# Shaping a minibinder against an SRPBCC family protein

Our target was an SRPBCC family protein from Actinomycetota.

Target sequence: MSEWTVSVTRDIAADSSAIYDLIADITRMGEWSPENTACAWKDGFDNPVVGAEWVGENVNGEFEWQTEGRITEAERGQVFAFDAKVGDFVFSKWRYEFEPIDGGTRVTEHTLDLRPEKVKAMGLKMSGIEDRDARNRETMEATLAALALAAER

Starting binder: VGVEDLSEEDRRAHEWFKANADFMSGPIIEEILASLDDALLDALEKALPRRFLPHFRRVRRAKRRRQ

In silico complex, binder last:
Amino acid sequence: MSEWTVSVTRDIAADSSAIYDLIADITRMGEWSPENTACAWKDGFDNPVVGAEWVGENVNGEFEWQTEGRITEAERGQVFAFDAKVGDFVFSKWRYEFEPIDGGTRVTEHTLDLRPEKVKAMGLKMSGIEDRDARNRETMEATLAALALAAER
Amino acid sequence: VGVEDLSEEDRRAHEWFKANADFMSGPIIEEILASLDDALLDALEKALPRRFLPHFRRVRRAKRRRQ
């Protein structure tokens, strides 16, 4: 049974498709994600369709690292999901779910950490982040708050 | 020892290190390398550009002293 490593939820006073369109444009990821400084589509991609890939650059203080993304689900206003990877090796999975509610949308963001222990140990040294799950919860909450601010205008 | 001889976990670690080597400082590189077994260390040394060799040499020297 597969369970998410971290999940966060926020009610946002906006239409689900509007919120979806903000997050699905991965070139704007740095506006929402505290650790991300840039995302750019790989050659041959320019919109958020299943199979589209990008490269993301990330920072924590003096620490920098690079990841790749590939969209796995893209149902506008319902689900947006992607793999975080290096080459063909998927290190984590991410999923946004959009549930209509009175007055807006309940948005849930999930991540699943697929890193084996040796990669987790290496990642700690490379990012300076001792508790990746706690940090992910913090940054995921910040991401939803930034999306709310943008979508509720 | 080449990449094809690594365990799946070591192959994943190998891929991760290679993708990020240019973004890491020398001290961080050496701290990570010091934590690796010889098979993974050998595979990385063969796969990385020669500019990384001094890090490998320092780490191997330190490991020999500790056994």
């Amino acid at each position: 049974m597969s369970e998410w490593t971290v999940s966060v939820t926020r009610d946002i006073a906006a239409d689900s498709s509007a919120i979806y369109d903000l997050i699905a444009d991965i070139t704007r990821m740095g506006e929402w994600s505290p650790e991300n400084t840039a995302c750019a589509w790989k050659d041959g991609f320019d919109n958020p369709v299943v199979g589209a890939e990008w490269v993301g650059e990330n920072v924590n203080g003096e620490f920098e690292w690079q990841t790749e993304g590939r969209i796995t689900e893209a149902e506008r206003g319902q689900v947006f999901a992607f793999d975080a990877k290096v080459g063909d090796f998927v290190f984590s999975k991410w999923r946004y779910e959009f549930e209509p509610i009175d007055g807006g949308t309940r948005v849930t963001e999930h991540t699943l950490d697929l890193r084996p222990e040796k990669v987790k140990a290496m990642g700690l040294k490379m990012s300076g982040i001792e508790d990746r799950d706690a940090r992910n919860r913090e940054t995921m909450e910040a991401t939803l708050a930034a999306l709310a601010l943008a979508a509720e205008r | 020892v080449g990449v094809e001889d690594l365990s799946e976990e070591d192959r994943r670690a190998h891929e991760w290190f290679k993708a990020n080597a240019d973004f890491m400082s020398g001290p961080i590189i050496e701290e990570i390398l010091a934590s690796l077994d010889d098979a993974l260390l050998d595979a990385l040394e063969k796969a990385l550009p020669r500019r990384f060799l001094p890090h490998f040499r320092r780490v191997r020297r330190a490991k020999r002293r500790r056994q």

Every structure and every shift in binding described here was predicted by computer, and none was measured.

## Along the binder's first helix

We began with E9D, and under this variant the predicted interaction with the target was essentially unaffected. The binder's E9, in helix 1, had rested against the target's P116 and K118 and hydrogen bonded to the backbone of E117 and K118. Aspartate, one carbon shorter, reached only P116. Those hydrogen bonds were apparently dispensable, but with nothing gained, the starting design remained the incumbent.

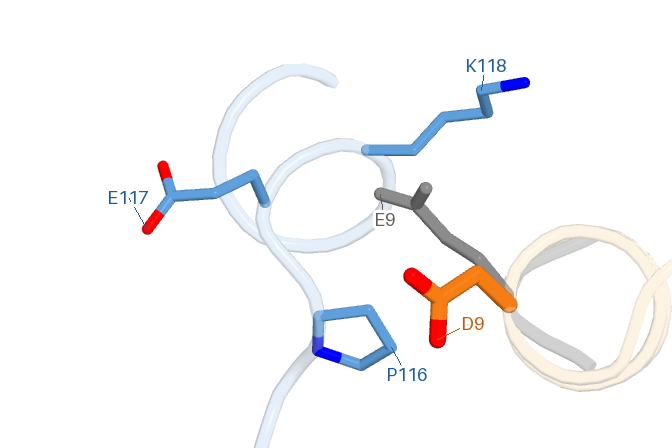
E9D beside the target's P116, E117 and K118, with the old side chain in gray, the new one in orange and target residues in blue. Dashes in these pictures mark polar contacts in a single prediction; the text goes by what most predictions agree on, which may be fewer bonds.

Round two brought N20T, and modelled binding after this change was weaker. The binder's N20 had touched the target's W65 and M126 and formed a hydrogen bond to the backbone of Q66, on a strand. The variant could not be placed reliably. Threonine is also polar, but it is shorter and branched, so it probably could not stand in for the amide. N20 stayed.

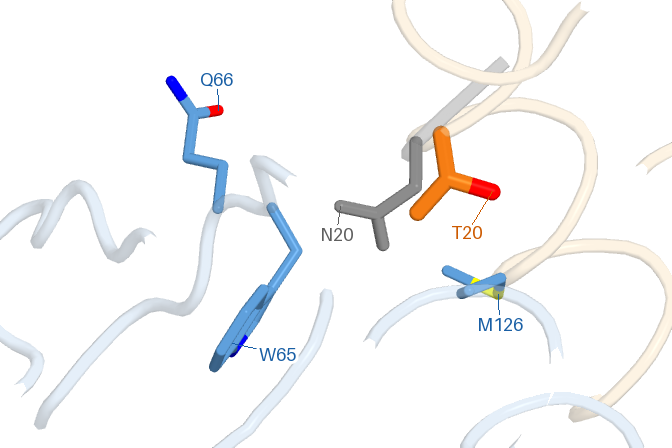
N20T, laid onto the earlier design's pose, with the target's W65, Q66 and M126.

As for E15R, in round three, the binder was predicted to hold the target more loosely. Its E15 had only grazed the target's V86 and F89, and the arginine variant had no dependable placement, so the contacts explained little. Reversing the charge may have disturbed helix 1, which already carried arginines at 11 and 12. The change was dropped.

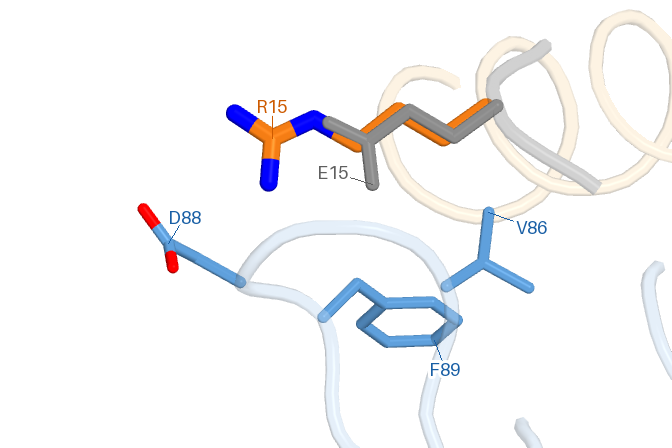
E15R near the target's V86, D88 and F89.

With D10S made in round four, binding was expected to be comparable. The binder's D10 had formed a salt bridge with the target's K118, and serine replaced it with a hydrogen bond to the same lysine. Elsewhere, the binder's E31 gained a salt bridge with the target's K125. A neutral polar partner for K118 seemed adequate here, though the incumbent kept D10.

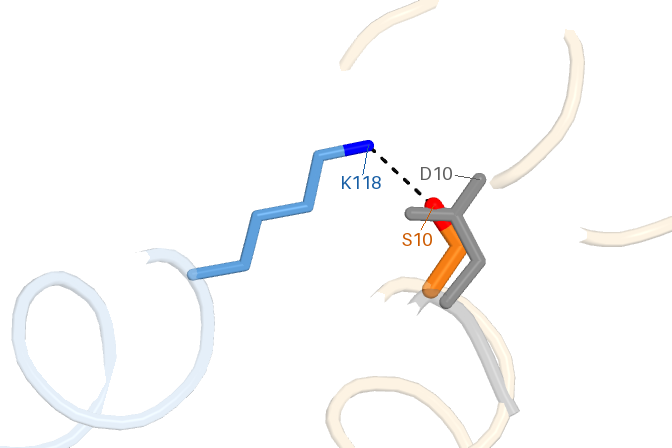
D10S next to the target's K118.

In round five, the modelled complex suggested that E9W loosened binding relative to the incumbent. Glutamate had fitted against the target's P116 and the start of the helix after it, whereas the tryptophan variant found no convincing position. Since aspartate had been tolerated without the backbone hydrogen bonds, the likelier culprit was the ring's bulk or the missing negative charge. E9 stayed.

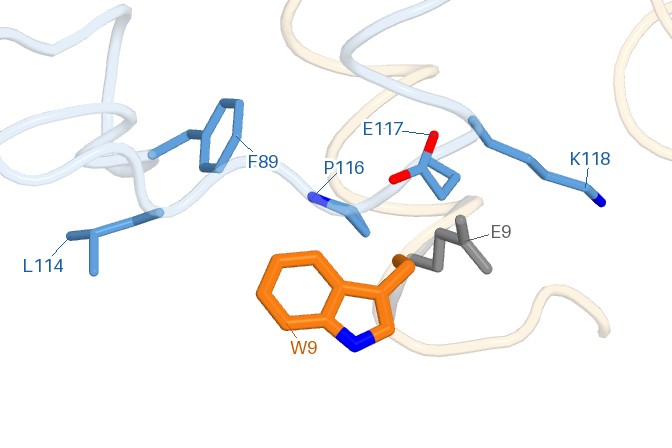
E9W among the target's F89, L114, P116, E117 and K118.

Introduced in round six, A13L was a predicted setback for binding. The binder's A13 had put its methyl group against the target's K118. Where the leucine variant would sit was uncertain, but an alanine at an interface often marks a close approach, and a larger side chain may have held the two surfaces apart. Alanine was retained.

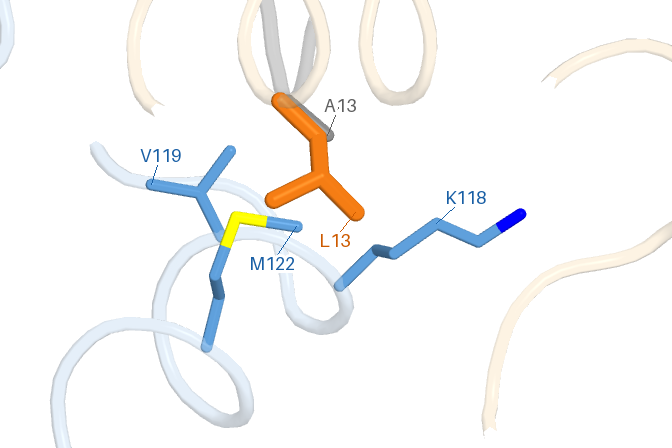
A13L, laid onto the earlier design's pose, with the target's K118, V119 and M122.

## Around the target's F89

Round seven tried R12F, and under this variant interaction with the target was predicted to be favoured. The binder's R12 had lain against the target's F89 and P116. Phenylalanine kept both and added V86, V90, F91 and V119, spanning strand and helix residues. That nonpolar patch plausibly suited an aromatic ring better than a charged group. The binder's R11 also settled against the target's F89, and its E15 against V86. The F12 design became the incumbent.

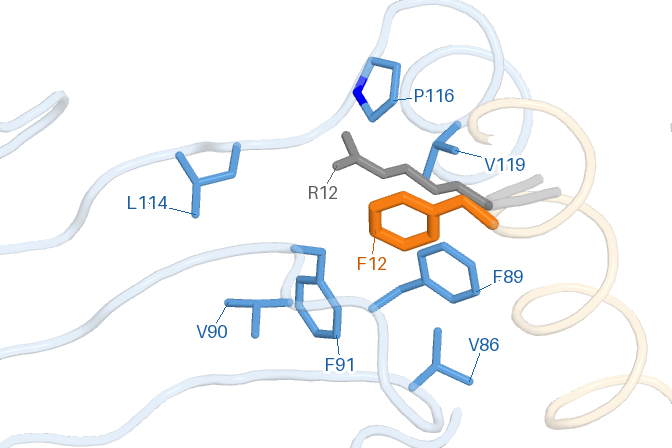
R12F with the target's V86, F89, V90, F91, L114, P116 and V119.

Computed binding after R11Q, in round eight, was about the same. Arginine and glutamine at this helix 1 position both leaned on the target's F89. Each has a stretch of methylene groups that can lie against a ring, so the contact probably did not depend on charge. R11 was kept.

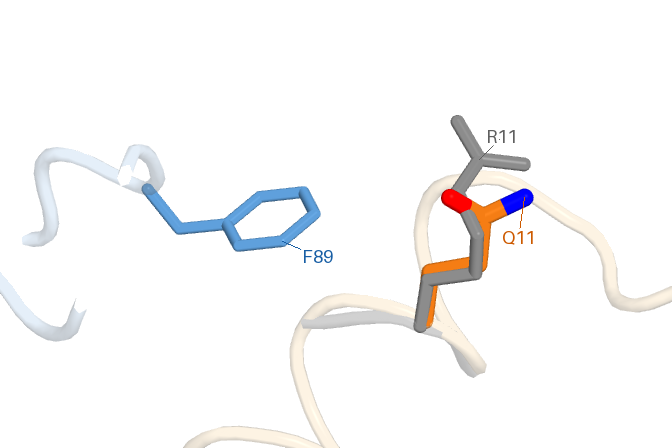
R11Q beside the target's F89.

## Helices 2 and 3, and the flank of helix 1

As for L40Y, in round nine, the binder was predicted to hold the target far more loosely. Its L40, in helix 3, had just brushed the target's K118, and tyrosine made no lasting contact. The differences showed up in helix 1: the binder's W16 left the target's V119 and M122 and picked up W65, while the binder's F17 lost M122. The larger ring may have upset the binder's own packing and so shifted its binding face. L40 stayed.

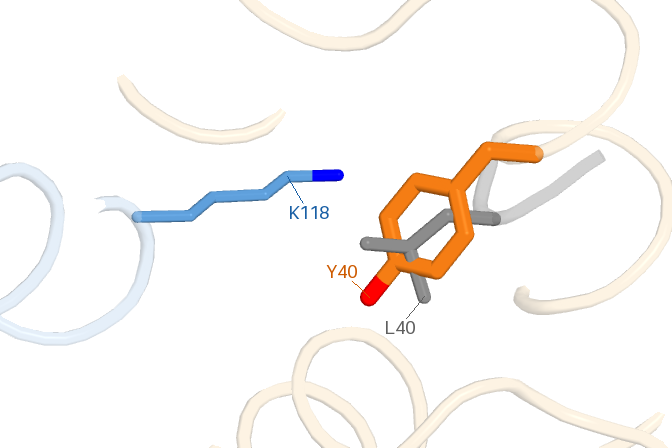
L40Y and the target's K118.

With E15I made in round ten, binding was expected to be poorer. The binder's E15 by now touched the target's V86 and F89, but isoleucine kept only F89. The binder's R11, F12 and N20 lost their contacts with the target's F89, V86 and W65, respectively, and a new salt bridge from binder E31 to target K125 did not compensate. Removing the glutamate seemed to unsettle the seating of helix 1, and the change was discarded.

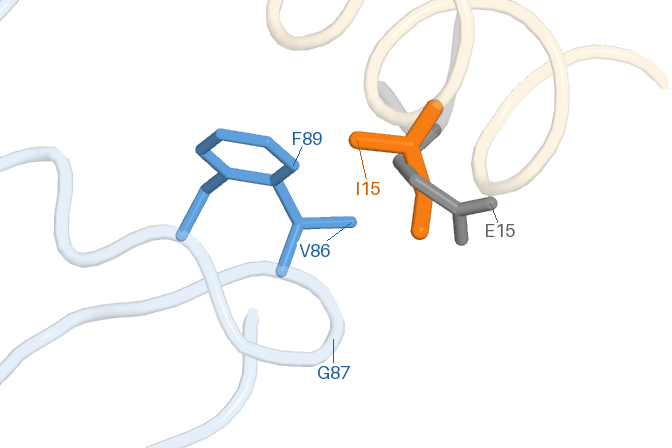
E15I near the target's V86, G87 and F89.

In round eleven, modelling suggested that I28T greatly loosened binding compared with the incumbent. The binder's I28, in helix 2, had sat against the target's F63, and the threonine variant yielded no trustworthy arrangement. Threonine keeps the branched shape but is smaller and carries a hydroxyl, so a substantial nonpolar partner for that ring was probably what mattered. I28 was retained.

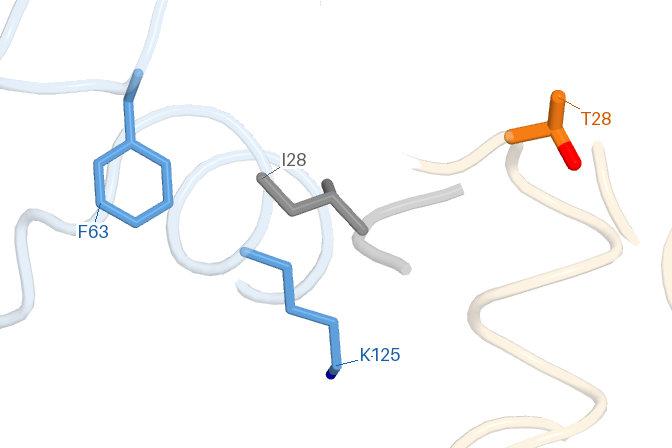
I28T, laid onto the earlier design's pose, with the target's F63 and K125.

Introduced in round twelve, E15Y was a setback for predicted binding. Like isoleucine, tyrosine held on to the target's F89 and lost V86. A positive, a branched and an aromatic side chain had now all fallen short at binder position 15, which pointed to something in glutamate itself, perhaps its negative charge on a flexible arm. E15 stayed.

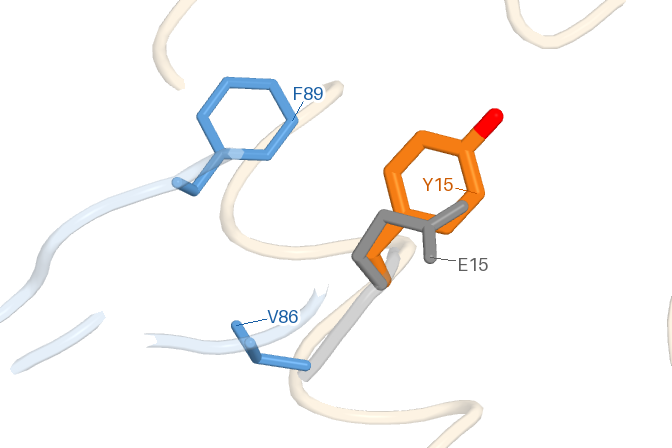
E15Y beside the target's V86 and F89.

Round thirteen tried I32L, and under this variant the computed interaction was disfavoured. From helix 2, both isomers touched the target's M122, K125 and M126. The binder's F17 even gained contact with M126, and its E31 a salt bridge with K125, so the contacts did not explain the decline. Isoleucine's particular shape may simply have fitted better, and it was kept.

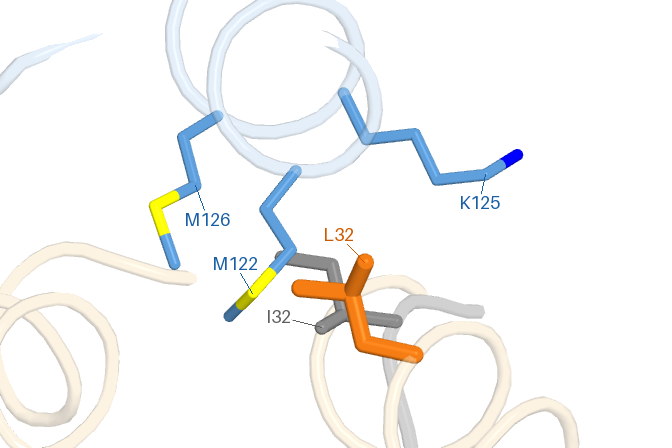
I32L with the target's M122, K125 and M126.

## The target's helical face and neighbouring strands

Round fourteen returned to E9D, now on the F12 design, and predicted binding after it was about the same. The binder's E9 had touched the target's P116 and K118 and hydrogen bonded to the K118 backbone. Aspartate again kept only P116, and the binder's E15 slipped off the target's V86. In both backgrounds, then, the shorter acid seemed to suffice. The incumbent stood.

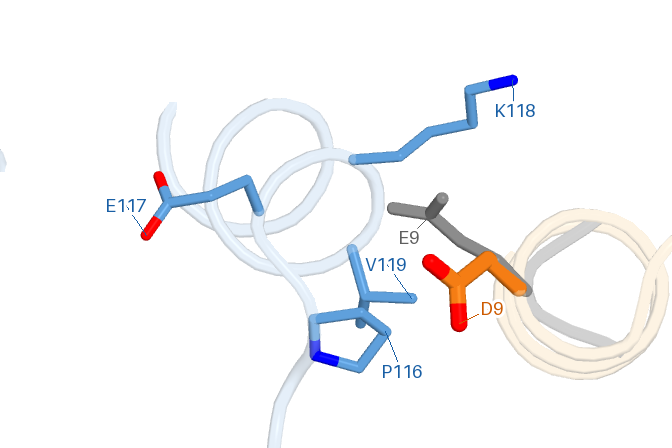
E9D near the target's P116, E117, K118 and V119.

As for F17E, in round fifteen, the binder was predicted to hold the target much more loosely. Its F17, in helix 1, had rested on the target's M122, and the glutamate variant could not be positioned with any certainty. A carboxylate is costly to bury against methionine, and losing the ring may also have weakened the binder's core. F17 stayed.

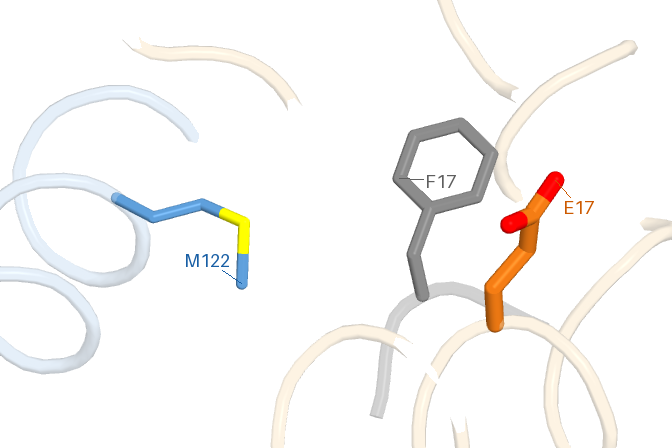
F17E next to the target's M122.

With F23R made in round sixteen, binding was expected to be far better. At the end of helix 1, the binder's F23 had lain across the target's E64 and Q66, both polar strand residues. Arginine formed a salt bridge with the target's E57 while lying along W65 and Q66. A long, positive side chain likely matched this acidic area better than a nonpolar ring. The binder's W16 also traded the target's M122 for G123. R23 joined F12 in the new incumbent.

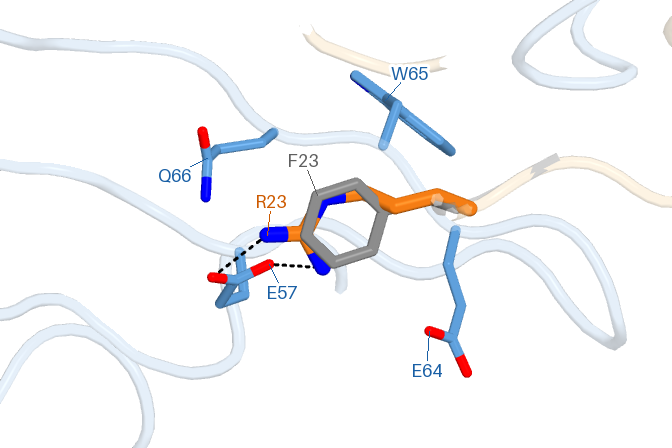
F23R among the target's E57, E64, W65 and Q66.

In round seventeen, the modelled complex suggested that I32Y sharply loosened binding relative to that incumbent. The binder's I32 had reached the target's M122, K125 and M126, whereas tyrosine met only M122. The binder's E9 lost its backbone hydrogen bonds to the target, and its F12 lost V90, although its E8 and W16 picked up the target's F89 and W65. Taken with the leucine result, this implied a closely fitted site where a big ring could displace the binder. I32 was retained.

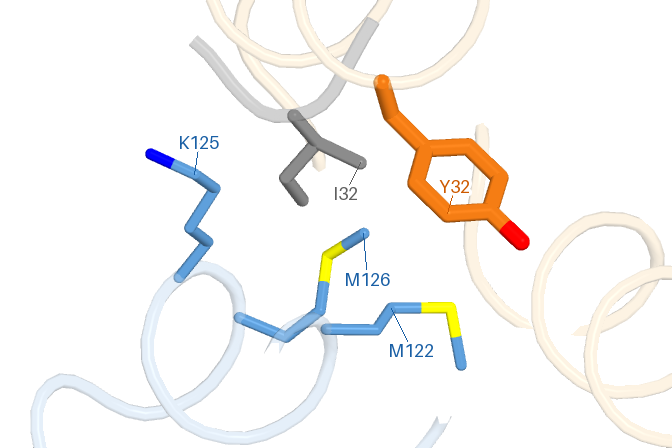
I32Y with the target's M122, K125 and M126.

Introduced in round eighteen, W16L was a predicted improvement for binding. From the middle of helix 1, the binder's W16 had touched the target's V86, F91, V119, G123 and M126. Leucine kept F91 and M126, gave up the others and recovered M122. Touching more residues was evidently no guarantee of a better fit, and the smaller side chain may have nestled more easily beside the methionines. The change was carried forward.

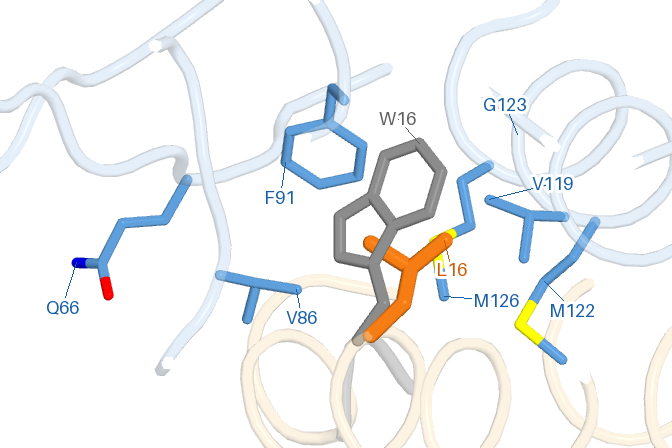
W16L with the target's Q66, V86, F91, V119, M122, G123 and M126.

## The interface as a whole

The best design combined R12F, F23R and W16L. Its interface was modelled with confidence, and it was predicted to bind far better than the starting binder.

Final binder: VGVEDLSEEDRFAHELFKANADRMSGPIIEEILASLDDALLDALEKALPRRFLPHFRRVRRAKRRRQ

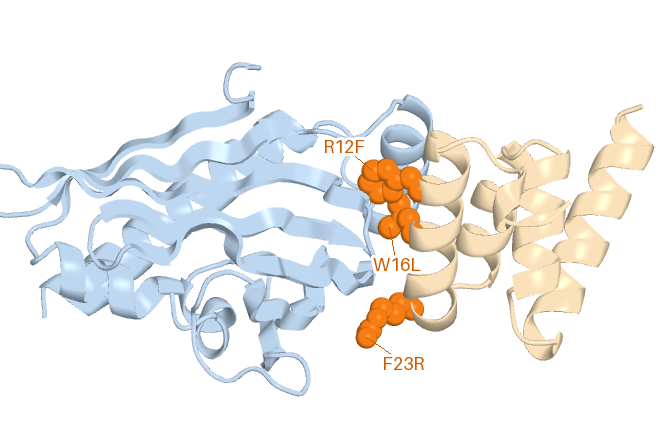
The whole final complex, with the target in pale blue, the binder in pale orange and the side chains from R12F, W16L and F23R as orange spheres.

So what did this target want? The predictions favoured a nonpolar centre on the binder's helix 1: phenylalanine at 12 for the patch around the target's F89 and F91, leucine rather than tryptophan at 16, and phenylalanine at 17 beside the target's M122 and M126. On helix 2, they favoured isoleucine at 28 against the target's F63, and at 32 against its helical face.

Around that centre, they favoured arginine at binder position 23 for the target's E57, asparagine at 20 for the backbone of its Q66, and glutamate at 15. There was some latitude nearby, with either acid at binder position 9, aspartate or serine at 10, and arginine or glutamine at 11.

What the predictions argued against was extra bulk at binder positions 9, 13, 32 and 40, polar replacements at 17 and 28, and assuming that a swap as modest as I32L or N20T would come free.